# Side-chain swaps in a helical minibinder against KhpA

A lone tyrosine was the only aromatic residue at the binding site on KhpA, an RNA-binding protein from Actinomycetota. Around it lay a mostly helical surface of valines, leucines and alanines, along with several aspartates and arginines.

Target sequence: MSEAPPGTLDDDREGAPEDDDLDDDLGNRIPGAAATAVLEYLVKALVDDPDAVELDVDEDRRGLRMQVRVGPGDMGRVIGRRGRLANAIRTVVRAAAVDDGVAVDVDFVD

Starting minibinder, 63 residues: NKKTRKAIVIAKIGLLAALIIRRFLRLLRRSRRSEEERKRLGGRMYQVRNAFPDLIRDYIDNQ

The two are predicted to dock like this:
């Protein structure tokens, strides 16, 4: 059976699966894009003032360092009692970075 | 209305959970991985599955 170039005989570049709706190819090539999107989504869902949310994302040799700032009165809504909500957020955000193979550090800063 | 906002937040967390778990299942299906890599991804998926109920519970407790 002769080998044709992969993906060119039937579906060229449009064989996009329906389950790619979280990110695109550009997002996957930018380190931490999925993790950043998930962090932003969660924090903005939890706070009273989503427009005051600021994310600073740095990548270095050790991985992603993400800093989250929220509006007045919103820090408790993301940290939760005894910090448990923040820890759950960190777990979910690290999961979003699994394809990147990098460590993820999320810091909620005043 | 606080009851409506709470329900919306929980629904958003549930949607995110579904999307992330689908992503893990795709990774396990699309890649020929070593046995160690499959165990690592499975363990991470287990942690994530537990994190979402914890997230919902901790959100509710914080209201």
């Amino acid at each position: 059976m002769s080998e044709a170039p992969p993906g060119t005989l039937d579906d060229d570049r449009e064989g996009a699966p329906e389950d790619d709706d979280l990110d695109d190819d550009l997002g996957n090539r930018i380190p931490g894009a999925a993790a950043t999107a998930v962090l932003e989504y969660l924090v903005k869902a939890l706070v009273d003032d989503p427009d005051a949310v600021e994310l600073d994302v740095d990548e270095d040799r050790r991985g992603l360092r993400m800093q989250v700032r929220v509006g007045p009165g919103d820090m408790g809504r993301v940290i939760g009692r005894r910090g448990r909500l923040a820890n759950a957020i960190r777990t979910v955000v690290r999961a979003a970075a699994v394809d990147d193979g990098v460590a993820v550090d999320v810091d909620f800063v005043d | 209305n606080k009851k409506t906002r709470k329900a919306i937040v929980i629904a958003k967390i549930g949607l995110l959970a579904a999307l992330i778990i689908r992503r893990f299942l795709r990774l396990l299906r699309r890649s020929r991985r070593s046995e160690e890599e499959r165990k690592r991804l499975g363990g991470r998926m287990y942690q994530v599955r537990n994190a979402f109920p914890d997230l919902i519970r901790d959100y509710i407790d914080n209201q």

All structures and binding changes here were computed rather than measured, and reflect how a predictive model judged each variant's interface.

The binder began with its first helix against target Val38, Tyr41 and Leu42, reaching to Val98 and Asp99. Its second helix lay along target Leu85, Ala88, Thr91 and Val92. Each step was made on the current lead, the best design up to that point.

## Step 1: R5K, K12P, R22F, L27V

All four swaps fell in the binder's first helix. Arg5 had formed a salt bridge with target Asp48 and a hydrogen bond to the Val47 backbone. Lys12 had rested against target Tyr41 and hydrogen-bonded to it through its own backbone. Leu27 had met target Asp99, while Arg22 had no regular partner.

Computed binding fell sharply, and the variant could not be placed reliably on the target. Proline probably distorted the helix beside Tyr41, though its effect was not isolated.

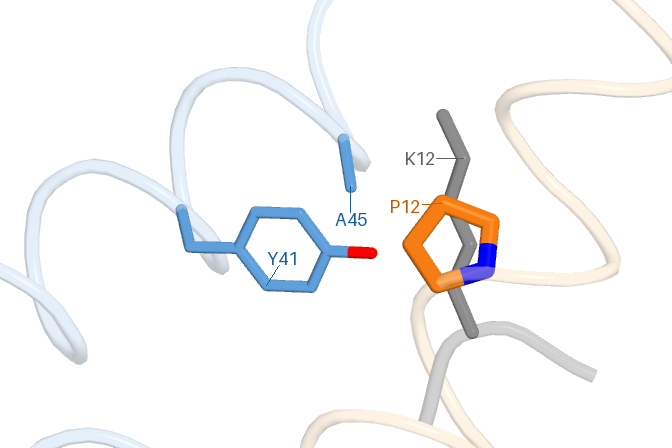
K12P near target Tyr41 and Ala45, with the old side chain in gray, the new one in orange and target residues in blue. Each close-up shows one of several predicted models, with close polar atoms joined by dashes; some don't hold up in repeat predictions, and the text doesn't count them.

## Step 2: A51H

Binder Ala51, in the second helix, had sat against target Thr91. Histidine there was predicted to be neutral, so the starting design stayed the current lead.

His51 still met Thr91. Elsewhere, the changes included a new salt bridge from binder Arg40 to target Asp100 and the loss of one from binder Arg23 to target Asp99. Gains and losses may have offset each other.

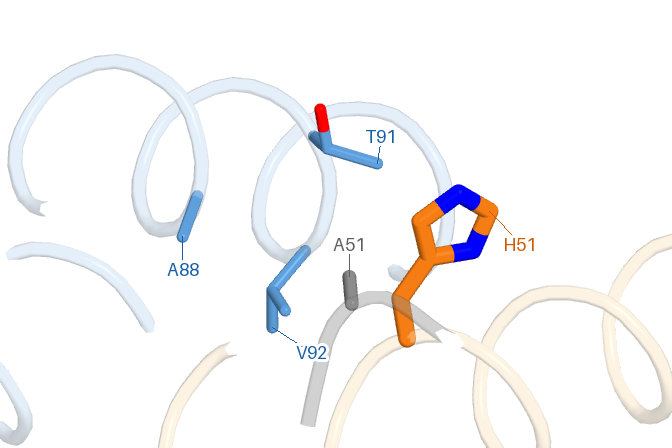
A51H beside target Ala88, Thr91 and Val92.

## Step 3: V9G, L19M, L41K, Q47R

These binder residues had only grazed the target: Val9 at Ala45 and Leu46, Leu19 at Leu22, Leu41 at Val98, and Gln47 at Thr91.

Together the swaps were predicted to destabilize the complex severely, and no dependable binding arrangement emerged. Glycine may have loosened the first helix, and Lys41 would have brought a charge near the nonpolar Val98.

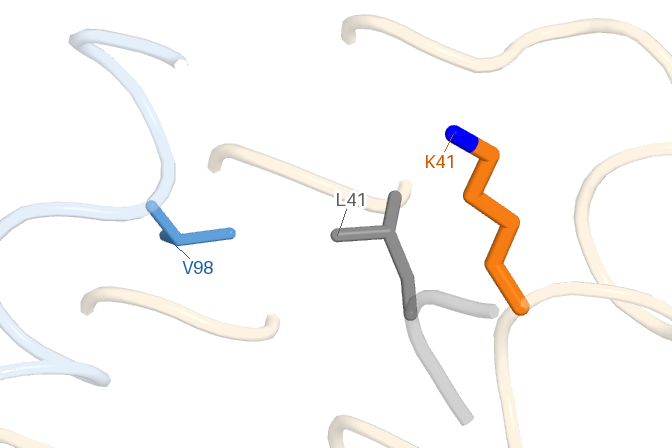
L41K near target Val98, with the variant laid onto the earlier design's pose.

## Step 4: L19F, L27N, A51I, F52D

In the binder's first helix, Leu19 had brushed target Leu22 and Leu27 had leaned on Asp99. In its second, Ala51 and Phe52 had covered target Thr91 and Val92, respectively.

The modelled interaction became much weaker, with no trustworthy placement. Trading a phenyl ring for a carboxylate against valine was the likeliest cause, since burying a charge is costly, but the other swaps could have contributed.

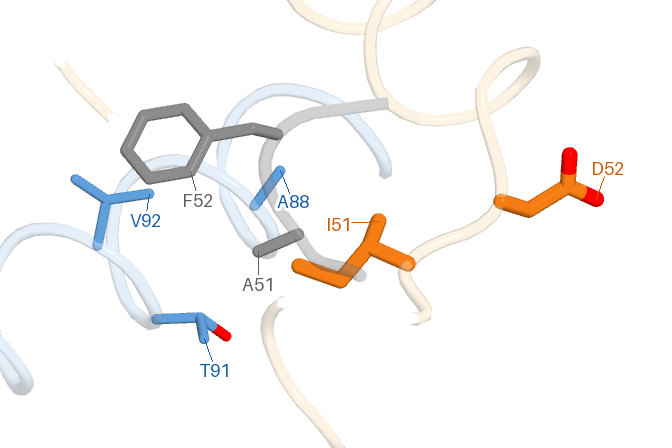
A51I and F52D, overlaid on the earlier design's pose, with target Ala88, Thr91 and Val92.

## Step 5: K12A, L16I, V48W, L55V

Binder Lys12 had engaged target Tyr41, and Leu16 had nestled among target Val38, Tyr41 and Leu42. On the binder's second helix, Val48 had touched target Ala95, and Leu55 had reached target Leu42, Leu85 and Ala88.

This set was predicted to be strongly deleterious and left the binder's position uncertain. All the new side chains were nonpolar, which suggested that hydrophobicity alone was not enough and that shape mattered too.

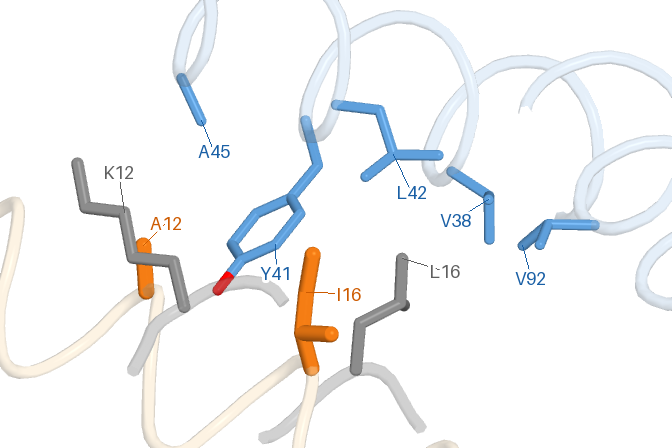
L16I and K12A on the earlier design's pose, near target Val38, Tyr41, Leu42 and Ala45.

## Step 6: L55I

Binder Leu55, which had contacted target Leu42, Leu85 and Ala88, was swapped for its isomer. Computed binding went up, and L55I was carried forward in the current lead.

Ile55 lay against Leu85 and Ala88, and binder Ala51 now reached Ala88 too. Binder Asp58 lost its salt bridge to target Arg84, and Asn62 its hydrogen bond to the target's Gly76 backbone. Isoleucine may have seated the helix better on this nonpolar patch, outweighing those polar losses.

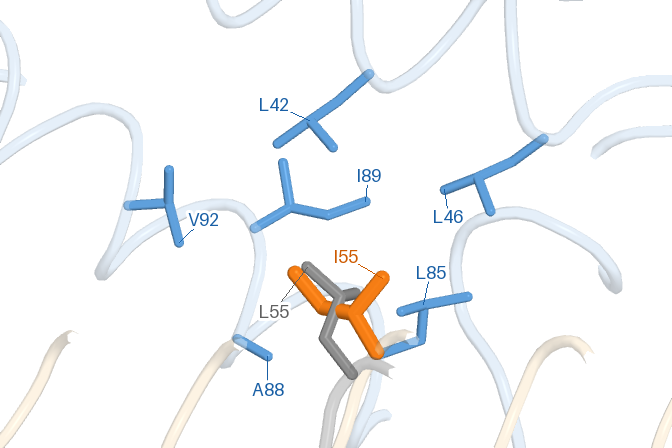
L55I among target Leu42, Leu46, Leu85, Ala88, Ile89 and Val92.

## Step 7: K12R, R44K, F52Y, Y59N

Binder Lys12, Phe52 and Tyr59 had rested on target Tyr41, Val92 and Leu46, respectively. Binder Arg44 had skimmed target Arg94 and Val98.

A large drop in computed binding followed, and no reliable complex was modelled. Although three swaps looked conservative, Tyr52 would have added a hydroxyl at a nonpolar contact. The remaining swap, Y59N, removed the ring covering Leu46. Neither effect could be separated from the rest.

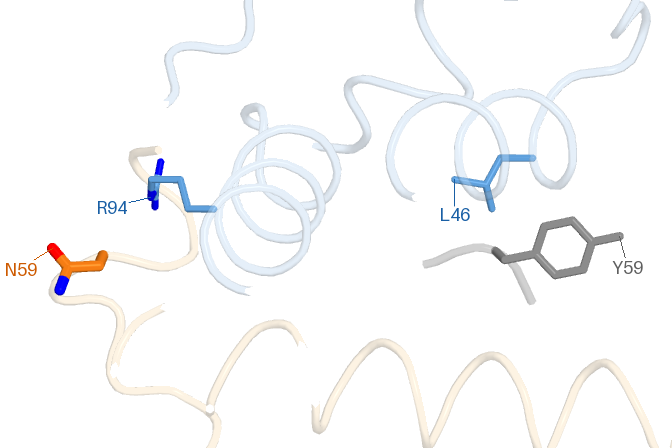
Y59N superposed on the earlier design's pose, with target Leu46 and Arg94.

## Step 8: Q47A

Gln47, on the binder's second helix, had made glancing contact with target Thr91. Shortening it to alanine left computed binding about the same, and the swap was not kept. Ala47 grazed Thr91 as well, so the amide had probably contributed little.

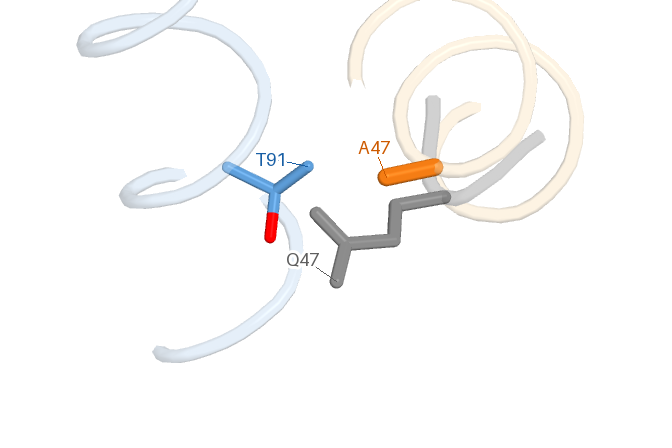
Q47A next to target Thr91.

## Step 9: I20Y

Ile20, on the binder's first helix, had pressed against target Val38. With tyrosine in its place, the modelled interaction got far weaker.

Tyr20 kept Val38, reached target Ala95 and Ala96, and hydrogen-bonded to the Ala96 backbone, while binder Phe24 lost target Val98. These contacts did not explain so large a drop, though the bulky ring may have crowded the interface.

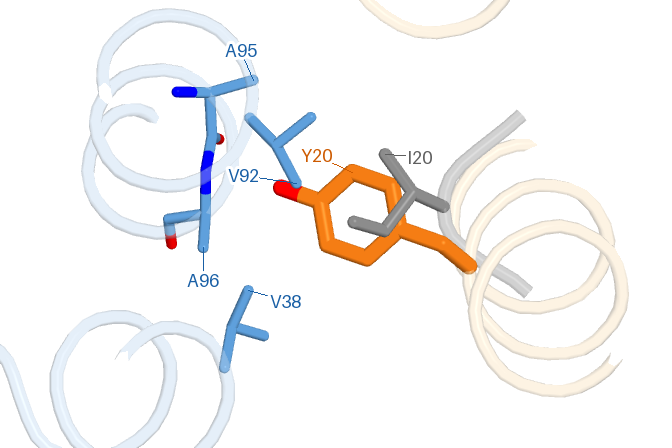
I20Y with target Val38, Val92, Ala95 and Ala96.

## Step 10: L16F

Binder Leu16 had filled the space among target Val38, Tyr41 and Leu42. Phenylalanine was predicted to destabilize the complex greatly, and the binder found no convincing position. That space probably suited leucine's shape and could not accommodate a rigid ring.

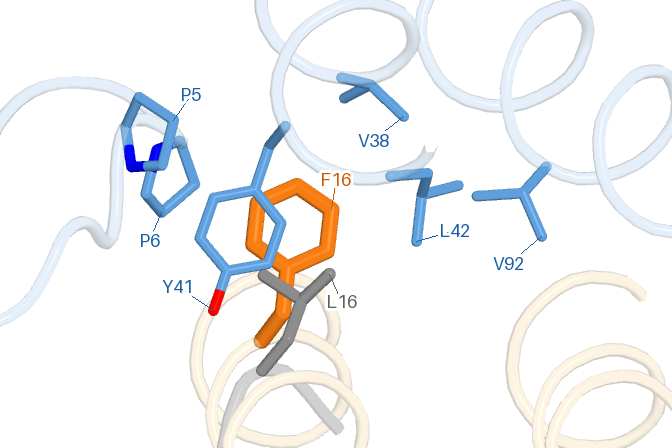
L16F with target Val38, Tyr41, Leu42 and Val92, as well as Pro5 and Pro6.

## Step 11: K12I

Binder Lys12 had lain along target Tyr41, with its backbone hydrogen-bonded to that residue. Isoleucine alone was predicted to be highly deleterious.

No new contacts could be assigned with confidence. Lysine's slender, flexible chain and terminal amine may have fitted the ring in a way that a short, branched side chain could not.

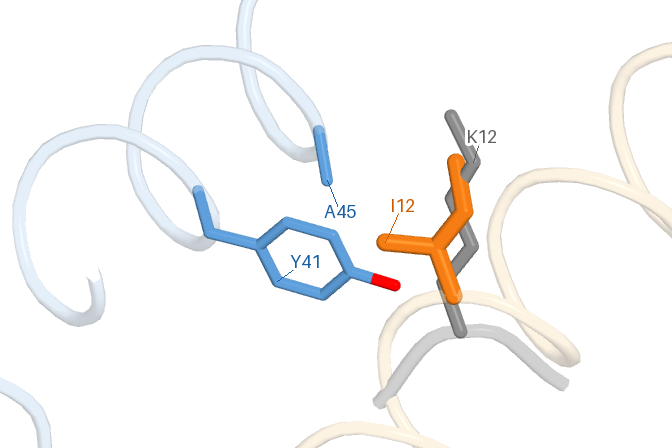
K12I beside target Tyr41 and Ala45.

## Step 12: K2A, R23M, R40L, D58M

Binder Lys2 and Arg40 had lacked lasting target contacts. Binder Arg23 had formed a salt bridge with target Asp99, and Asp58 had sat against target Leu85.

The combination was predicted to be beneficial, and all four swaps entered the current lead.

Met58 lay against target Arg84 and Leu85, while Met23 lightly touched target Leu22, Leu26, Ala95, Ala96 and Val98. Binder Leu41 also settled onto Val98. Replacing charges with flexible nonpolar chains plausibly suited these hydrophobic surroundings, but no single swap could be credited.

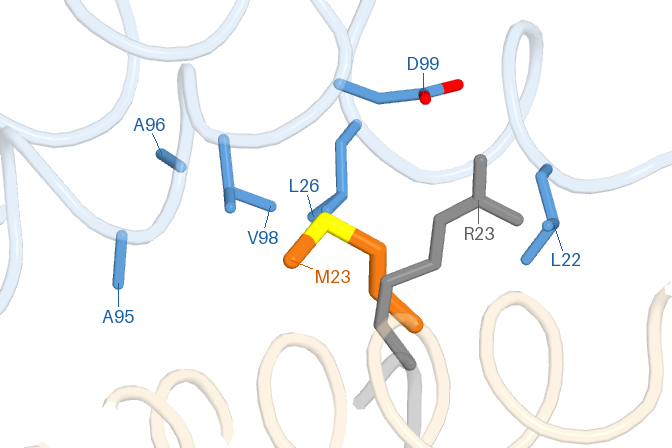
R23M among target Leu22, Leu26, Ala95, Ala96, Val98 and Asp99.

## Step 13: I20G

This swap removed the side chain of binder Ile20, which had covered target Val38. Computed binding went down steeply, leaving no well-defined complex.

Glycine probably left a cavity and made the helix less stable. Taken with I20Y, this pointed to a need for a medium-sized aliphatic residue.

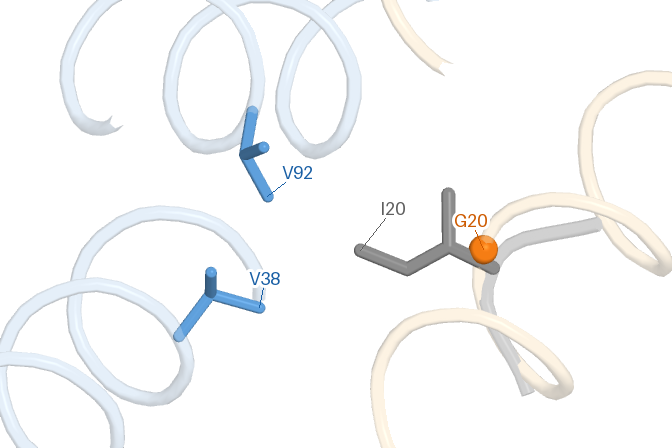
I20G near target Val38 and Val92.

## Step 14: K12V, R30S, M45R, Q47E

Binder Lys12 had held target Tyr41, and Arg30, in the binder's loop, had formed a salt bridge with target Asp19. In the second helix, Met45 had no consistent partner and Gln47 had just reached target Thr91.

The swaps weakened the modelled interaction drastically, and the docking became unreliable. Valine may have shared isoleucine's problem at position 12, and serine could not have kept the salt bridge.

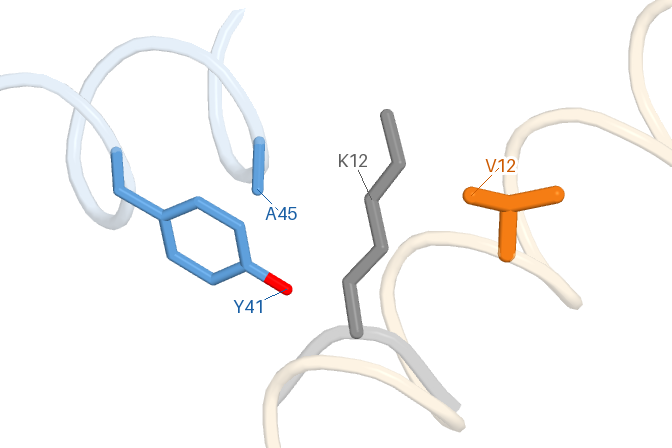
K12V placed on the earlier design's pose, beside target Tyr41 and Ala45.

## Step 15: L19Y, F24L, V48I, F52L

Binder Phe24 had covered target Ala95 and Val98, and Phe52 had covered Val92. Binder Val48 had only brushed target Thr91 and Ala95, while Leu19 had no persistent contact.

The predicted effect was strongly deleterious. Leu24 kept Val98 but lost Ala95, Leu52 kept Val92, and Tyr19 found no partner. Ile48 gained firm contact with Val92 and Ala95, as did binder Met23 with target Ala96. The contacts offered no clear explanation, though the two phenyl rings may have filled space that leucines could not.

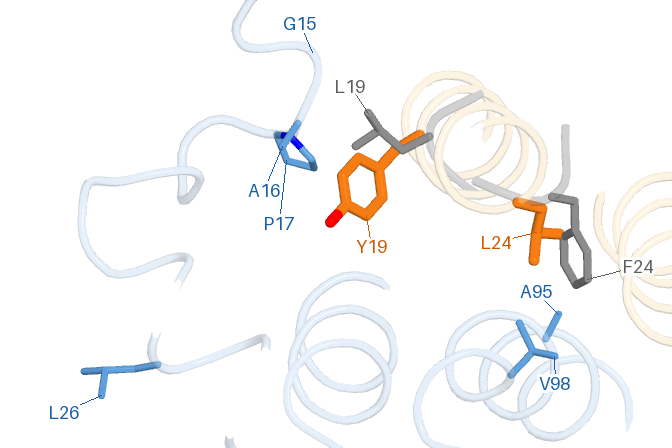
F24L and L19Y with target Pro17, Leu26, Ala95 and Val98.

## Step 16: D61E

Asp61, near the end of the binder's second helix, had made no sustained contact with the target. Glutamate was predicted to be neutral, and the current lead was unchanged.

Glu61 also stayed clear of the target, so keeping the charge probably changed little. Binder Arg44 came near the like-charged target Arg94 without evident cost.

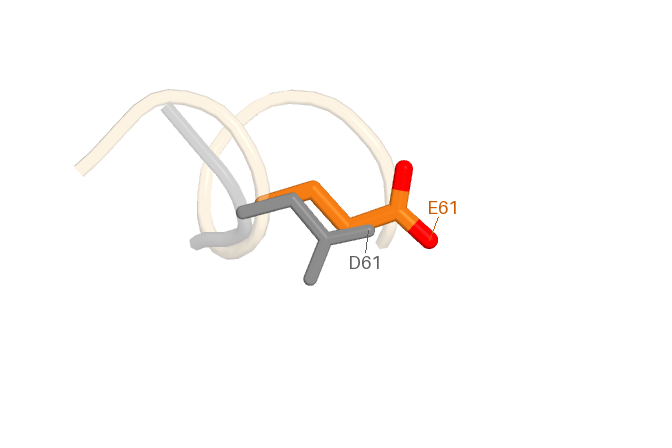
D61E, with no target residue close enough to be drawn.

## Step 17: K12I, R44L, D61E, N62L

Binder Lys12 had engaged target Tyr41, and Arg44 had leaned on target Val98. Binder Asn62 had skimmed target Gly76, Arg77 and Leu85, while Asp61 had no partner.

Computed binding dropped far below that of the current lead, with no credible placement. K12I had been highly deleterious alone in the earlier prediction and may have been sufficient here.

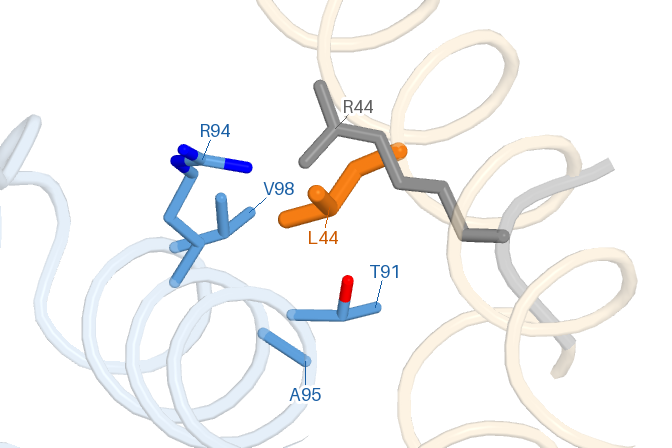
R44L with target Thr91, Arg94, Ala95 and Val98.

## The resulting design

The best design came from step 12 and carried K2A, R23M, R40L, L55I and D58M. Its predicted binding was far stronger than that of the start, and its interface was modelled with confidence.

Final sequence: NAKTRKAIVIAKIGLLAALIIRMFLRLLRRSRRSEEERKLLGGRMYQVRNAFPDIIRMYIDNQ

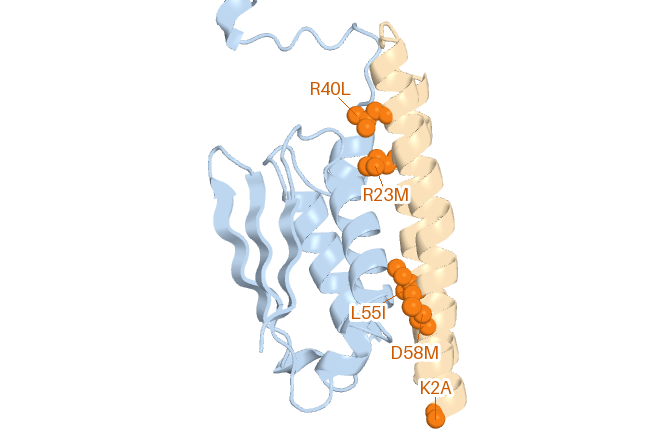
The whole final complex, with the target in pale blue, the binder in pale orange and side chains that differ from the start as orange spheres.

## What KhpA wanted from a binder

The predictions favored closely fitted nonpolar side chains on both binder helices. On the first, they favored leucine at 16 against target Val38, Tyr41 and Leu42, isoleucine at 20 against Val38, and lysine at 12 beside Tyr41. Single swaps supported each of these, and every variant that replaced Lys12 lost much of its computed binding.

On the second helix, isoleucine was preferred to leucine at 55, where it finally contacted target Leu42, Leu46, Leu85 and Ala88. Evidence from grouped swaps was less direct. It favored keeping binder Phe24 over target Ala95 and Val98, Phe52 over Val92 and Tyr59 over Leu46, and placing methionines rather than charges at binder positions 23 and 58. Positions 47, 51 and 61 each tolerated a swap without predicted gain.

The predictions argued against aromatic bulk at 16 or 20, glycine at 20 and β-branched residues at 12. More tentatively, they disfavored proline within the first helix and charges facing the target's valines. Extra contacts or hydrogen bonds did not by themselves bring stronger computed binding.